# Variants of a nanobody designed against a Vulcanisaeta phosphoribosyltransferase

Target, a Vulcanisaeta phosphoribosyltransferase (possibly a single domain): MADYHRYKWEDIERGVLKLVQDVVKSGYQPDVLIGISKGGVVIASLMSDMLGVPADLMQLSHWGFGKAKDDVVIKYGPSIDVKNLSVLLIDDVSDTGMTLNTAKEILIRLGAKEVKTAVLDYKAMSSKYVPDYYAYKWINWVYIIYPWESFETFKNVGINDARVIFTKHELIKMQELMRP

Starting nanobody (VHH): EVQLVESGGGVVQPGRSLRLSCAASGFTLKRYSMHWVRQAPGKGLEWIGNIVNEEYKNYNPSLKSLVTISRDDSTNTLYLQMNSLRAEDTAIYYCARGIPGVEGYPGGIDDIQSWGKGTLVTVSS

Modelled complex:
Amino acid sequence: MADYHRYKWEDIERGVLKLVQDVVKSGYQPDVLIGISKGGVVIASLMSDMLGVPADLMQLSHWGFGKAKDDVVIKYGPSIDVKNLSVLLIDDVSDTGMTLNTAKEILIRLGAKEVKTAVLDYKAMSSKYVPDYYAYKWINWVYIIYPWESFETFKNVGINDARVIFTKHELIKMQELMRP
Amino acid sequence: EVQLVESGGGVVQPGRSLRLSCAASGFTLKRYSMHWVRQAPGKGLEWIGNIVNEEYKNYNPSLKSLVTISRDDSTNTLYLQMNSLRAEDTAIYYCARGIPGVEGYPGGIDDIQSWGKGTLVTVSS
């Protein structure tokens, strides 16, 4: 059975506060926050409230027209012109680090003055990229389940793992929502 | 199958020290945040502290000067060292498994997923 960690919303709020505190302490003053869809958008929205900085989003995809699936391209956004702006790029997790690093490089090529990165979860054992800010540093690999991913997780794990992850009440409700 | 078995409890005189042990089976102890919690007679649960690794430990501020949590990865055993014991330290002491090992969490009872059976410590003249 895989190791799972399921976040409560209170843990999300605590982690976001830590990120905000670290950004302020470092003296970095972003002009815009850019959340990588989907989890990065949730976190960026919360950080935007606390920092008083506008938030935008971008969506990436692994698309390779006749190429390897490791190619990461912008599918959508950002809608703001980042030229000469200081950006805080935000995602929920840095698992391999590829998404953050690629998105950062793209924003720099689009003319951003500076791009720093923030995540809730930095998986130190598997991420080749070290985020500039992180709330939690994981010692061993773990499957992390965010509150905004509960339904997706329910659909994608086997029944034995779902029974470990979710309560009976939650399983009944999710099965009801899945009915056509 | 996760099992946690505490030992080392008993009657001890005030001012003495005591080391509790917790034998873990069914999982690798160092992969998880591990906790000690106690419950004095007629009281609620009191979180003592946790260990993620030797560089990352958290303690209840009220107990920090009195306790040390450690572990032996080769024997899959968690330890609680208690010093200068007082009558108010009389309690059932529980070993507990928390979430997978992570730095940045402050620790606490809310992180606990599995509990041992507990061992009674009585501090008495």

The site comprised target residues 135–142, including the strand Y136–W138, and an N-terminal stretch running from D3 to the helical residues D11 and R14. In the starting design, binder CDR3 made most of the contacts, while CDR1 reached target D3 and N140 and CDR2 met target I139.

All structures and binding outcomes here were computed rather than measured. Residues were numbered sequentially along each chain, without an antibody scheme. Every mutation was in the binder, and each variant was compared with its parent, the best design up to that point.

## 1. V102I

The predicted verdict on V102I was a severely impaired binder. In the parent, V102 of CDR3 rested against target Y136 and W138, whereas the variant could not be placed reliably on the target. Isoleucine is only one carbon larger, which suggested little spare room beside these aromatic rings.

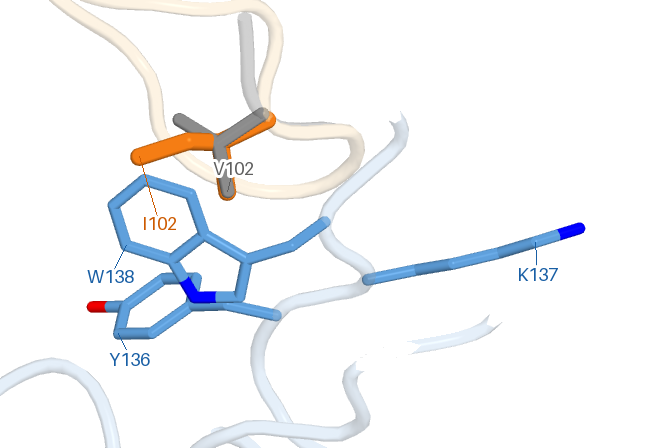
V102I beside target Y136, K137 and W138, with the old side chain gray, the new one orange and target residues blue. Each close-up shows one of several predicted models, with close polar atoms joined by dashes; the discussion ignores those that don't recur across predictions.

## 2. E103R

With E103R, the complex was expected to be far less stable. Binder E103 had formed a backbone-to-backbone hydrogen bond with target K137 and lain against K137 and I139; the variant had no dependable binding mode. Arginine has the same backbone groups, so its bulk or its positive charge near the target lysine was the likelier cause.

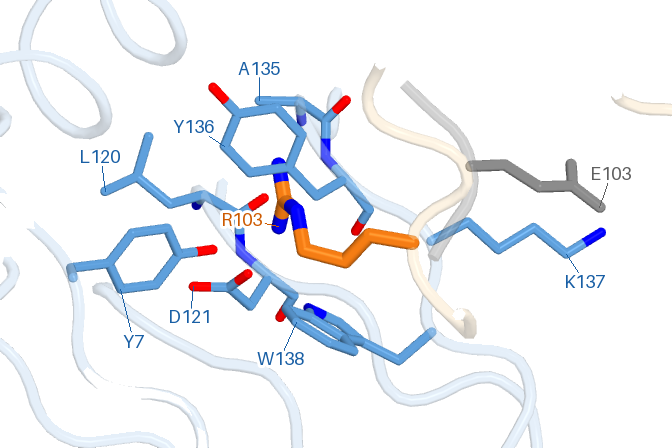
E103R overlaid on the parent's pose, near target Y7, Y136, K137 and W138.

## 3. G101V

The computed effect of G101V on binding was detrimental. The backbone of binder G101 had been hydrogen-bonded to that of target I139, but with valine the binder's position became uncertain. A β-branched side chain may have been hard to accommodate where the chains ran so close.

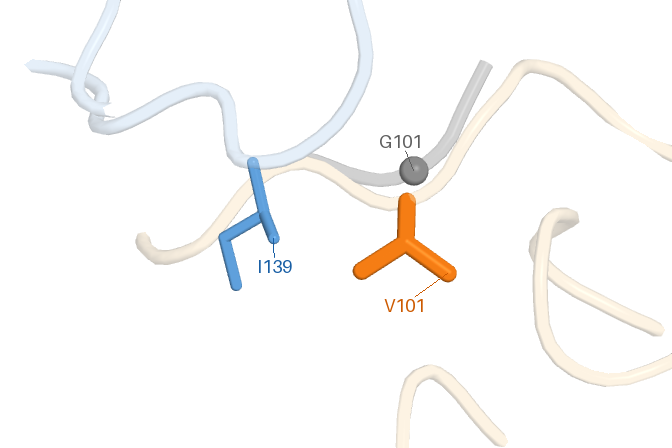
G101V next to target I139.

## 4. Y105F

By the model's reckoning, Y105F bound more strongly than the parent. Binder Y105 had hydrogen-bonded to target H5 and leaned on Y136. F105 gave up that bond but nestled against target H5, Y7, D11 and Y136, suggesting that the ring settled better without its hydroxyl. This variant became the parent.

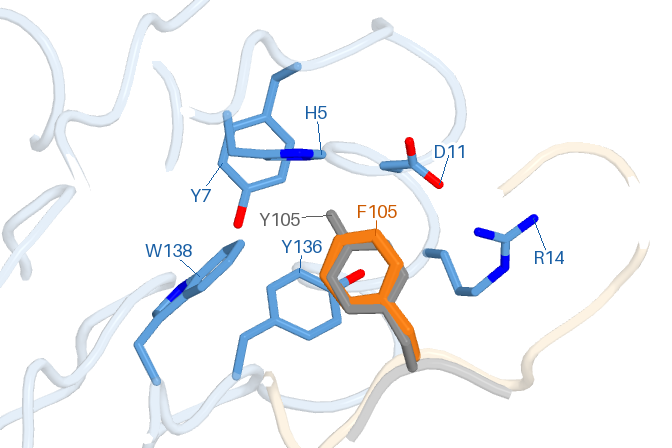
Y105F among target H5, Y7, D11, R14, Y136 and W138.

## 5. G101Y/P106M

G101Y/P106M was predicted to be a greatly impaired binder. In the parent's CDR3, G101 bonded to the backbone of target I139 and P106 lay against target R14. No convincing complex emerged for the variant. Crowding at 101 and loss of proline's rigidity at 106 were both plausible, but their effects could not be separated.

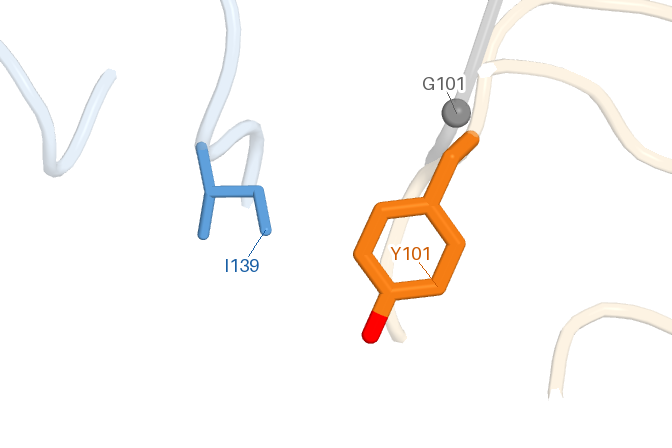
The G101Y mutation beside target I139.

## 6. D110E

With D110E, the modelled complex was about as stable as before. D110 of CDR3 only grazed target K8, and the longer glutamate found no consistent partner, as might be expected of a charge-preserving change at the edge of the site. The parent was retained.

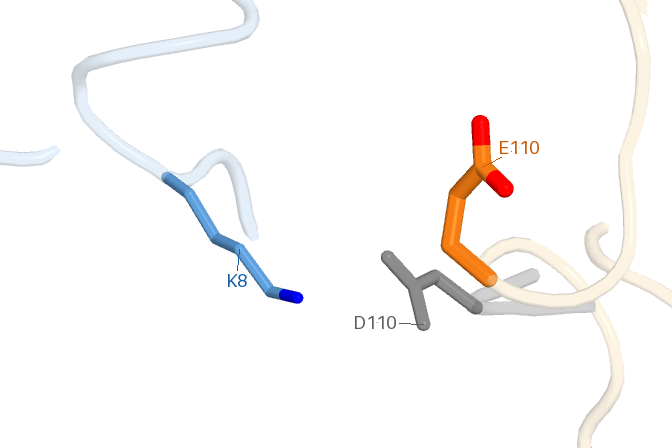
D110E near target K8.

## 7. G101I/F105R

The predicted effect of G101I/F105R was strongly detrimental. The parent's backbone bond from G101 to target I139, and the packing of F105 against target H5, Y7, D11 and Y136, gave way to an ill-defined arrangement. A branched residue at 101, a charge in the largely aromatic surroundings of 105, or both could have been responsible.

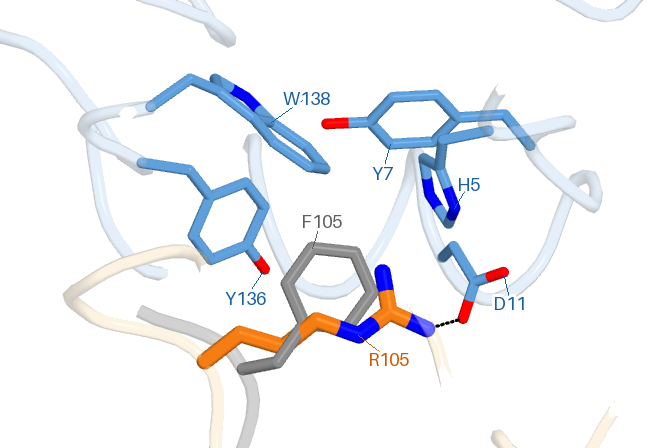
The F105R mutation among target H5, Y7, D11, Y136 and W138.

## 8. Y32H/E103G

The model rated Y32H/E103G a much weaker binder than the parent. Y32 of CDR1 had hydrogen-bonded to target D3, and binder E103 had engaged target K137 and I139; the variant could not be positioned with confidence. Histidine may have fallen short of D3, while glycine removed side-chain packing and may have loosened CDR3. Neither mutation was tested alone.

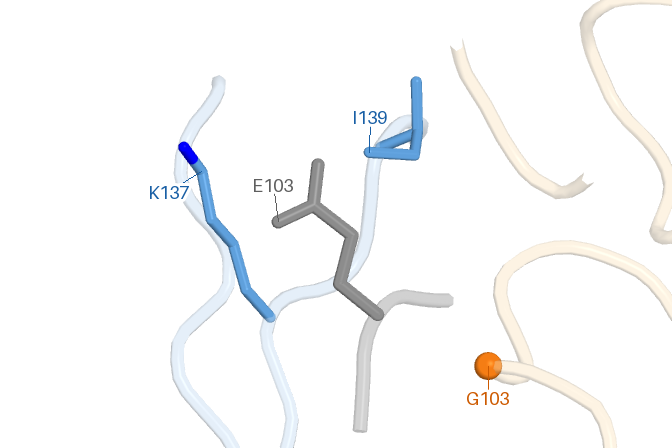
The E103G mutation overlaid on the parent's pose, with target K137 and I139.

## 9. R31Y/Y32A

For R31Y/Y32A, the computed verdict was a badly impaired binder. Binder R31 had formed a salt bridge with target D3 and rested on N140, while binder Y32 hydrogen-bonded to D3. No reliable placement was found for the variant, possibly because both CDR1 partners of that aspartate were replaced together.

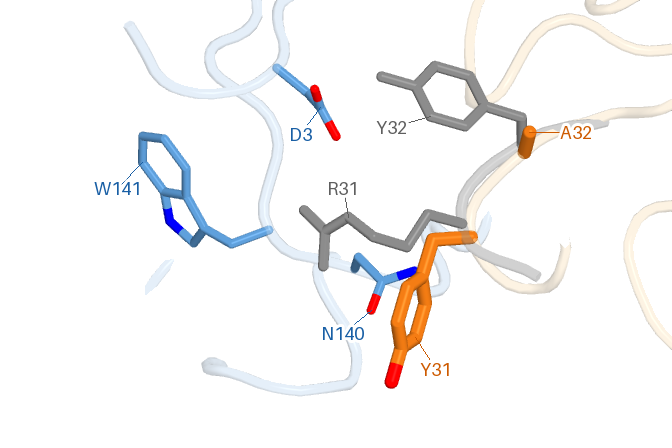
R31Y/Y32A overlaid on the parent's pose, with target D3, N140 and W141.

## 10. N53T

With N53T, the complex was expected to remain about equally stable. N53 of CDR2 merely brushed target I139, whereas threonine, which carries a methyl group, packed against it. The closer contact brought no evident benefit, and the mutation was not kept.

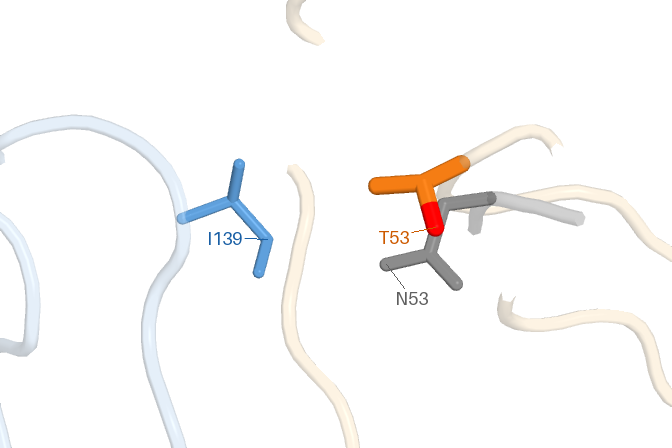
N53T beside target I139.

## 11. G101A/D110E

The modelled effect of G101A/D110E on binding was favorable. Binder A101 kept the backbone hydrogen bond to target I139 and added packing against it, while E110 had no lasting contact. Relative to the parent, binder P100 and F105 also gained contact with target W138.

Because D110E alone had been neutral in the same parent, G101A probably supplied the gain. A methyl group apparently fitted where valine had not, and it may also have stiffened the loop. Both mutations were carried forward with Y105F.

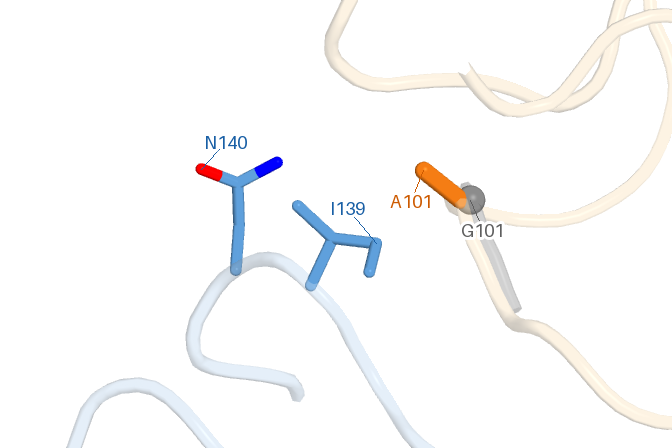
The G101A mutation with target I139 and N140.

## 12. P106W

By the model's estimate, P106W bound far more weakly than the parent. Binder P106 had sat against target R14, which tryptophan scarcely contacted despite its size. The binder shifted, with R31 losing its packing on target N140, and P100 and F105 losing theirs on target W138. The compact proline may have held CDR3 in a shape that suited the site.

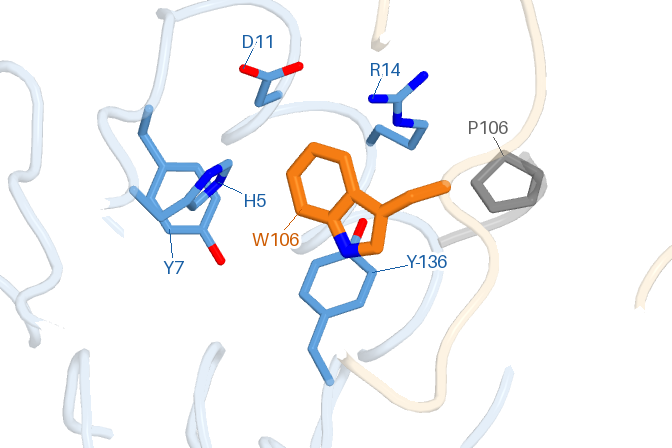
P106W with target H5, Y7, D11, R14 and Y136.

## 13. D111Y

The predicted verdict on D111Y was an improved binder. D111 of CDR3 had made no persistent contact, but Y111 hydrogen-bonded to target D11 and R14 and packed against D11. Binder F105 also regained contact with target Y7. Tyrosine seemingly had the reach to engage the target helix, and removing a negative charge near D11 may have helped. This variant became the parent.

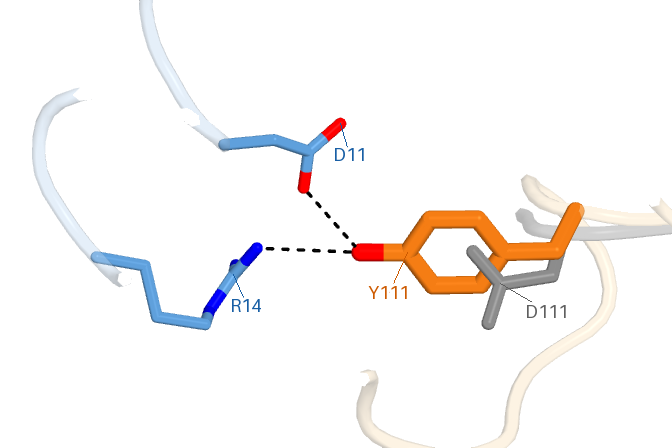
D111Y with target D11 and R14.

## 14. R31N

With R31N, the complex was computed to be about as stable as the parent's. Binder position 31 exchanged a salt bridge with target D3 and packing on N140 for a hydrogen bond to N140. The salt bridge therefore appeared replaceable, at least with binder Y32 present. The parent kept R31.

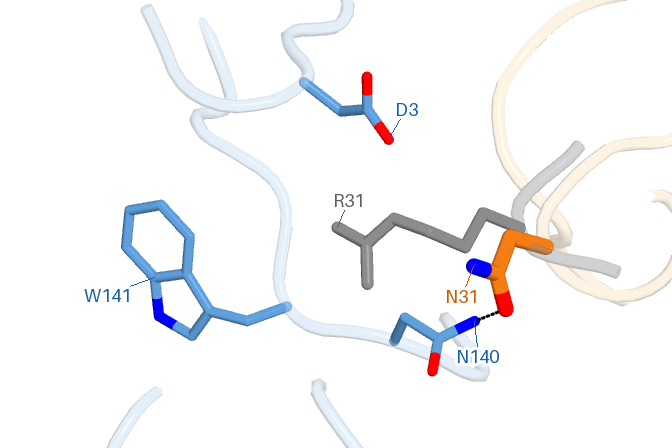
R31N with target D3, N140 and W141.

## 15. A101R

The predicted effect of A101R was highly detrimental. Binder R101 retained both the backbone bond and the packing with target I139, and only the contact of binder R31 with target N140 was lost. These contacts did not explain so large a drop, although it agreed with the results for other residues larger than alanine here.

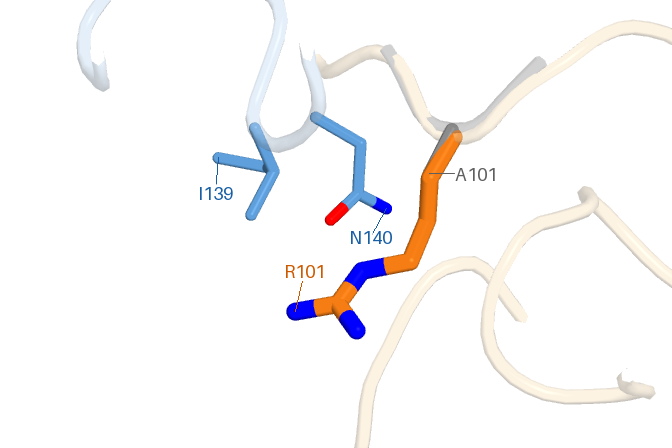
A101R with target I139 and N140.

## 16. P100I

The model judged P100I a far weaker binder than the parent. Binder I100 kept proline's contacts with target W138 and V142 and also reached D3 and Y4. However, binder Y32 lost its hydrogen bond to target D3, A101 its backbone bond to target I139, and E103 its packing on I139. The added local contact apparently came at the expense of the surrounding alignment, and the parent was retained.

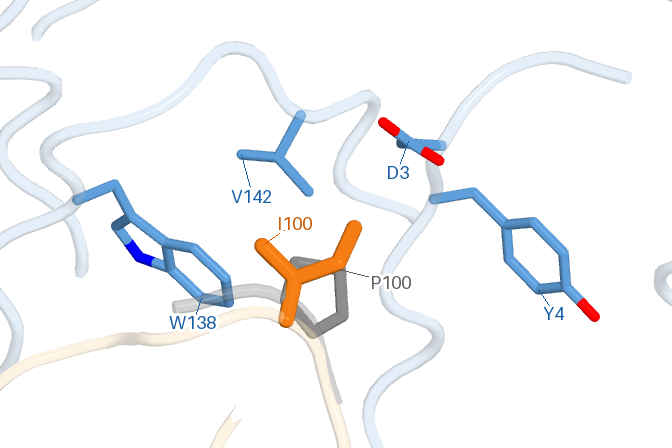
P100I with target D3, Y4, W138 and V142.

## The best design and the target's preferences

The best design carried G101A/Y105F/D110E/D111Y. It was predicted to bind far better than the starting nanobody, with moderate confidence in the modelled interface.

Final sequence: EVQLVESGGGVVQPGRSLRLSCAASGFTLKRYSMHWVRQAPGKGLEWIGNIVNEEYKNYNPSLKSLVTISRDDSTNTLYLQMNSLRAEDTAIYYCARGIPAVEGFPGGIEYIQSWGKGTLVTVSS

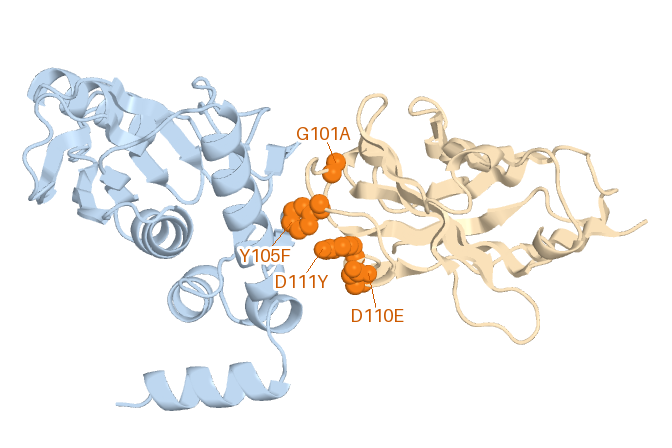
The whole final complex, with the target pale blue, the binder pale orange and side chains that differ from the start as orange spheres.

The predictions favored a CDR3 fitted closely along target Y136–I139, with backbone hydrogen bonds from binder positions 101 and 103. Among the residues tried, they preferred proline at 100 and 106, alanine at 101, valine at 102 and glutamate at 103. They also favored phenylalanine at 105, amid the target's aromatic residues, and tyrosine at 111, hydrogen-bonded to target D11 and R14. In CDR1, they were consistent with keeping a polar partner for target D3, such as Y32, while position 31 accepted arginine or asparagine. Modest changes at binder positions 53 and 110 mattered little.

The predictions disfavored anything larger than alanine at 101, isoleucine at 102, charge reversal at 103 and bulky replacements for either proline. Arginine at 105, glycine at 103 and replacement of Y32 also looked best avoided, although each was seen only alongside another mutation.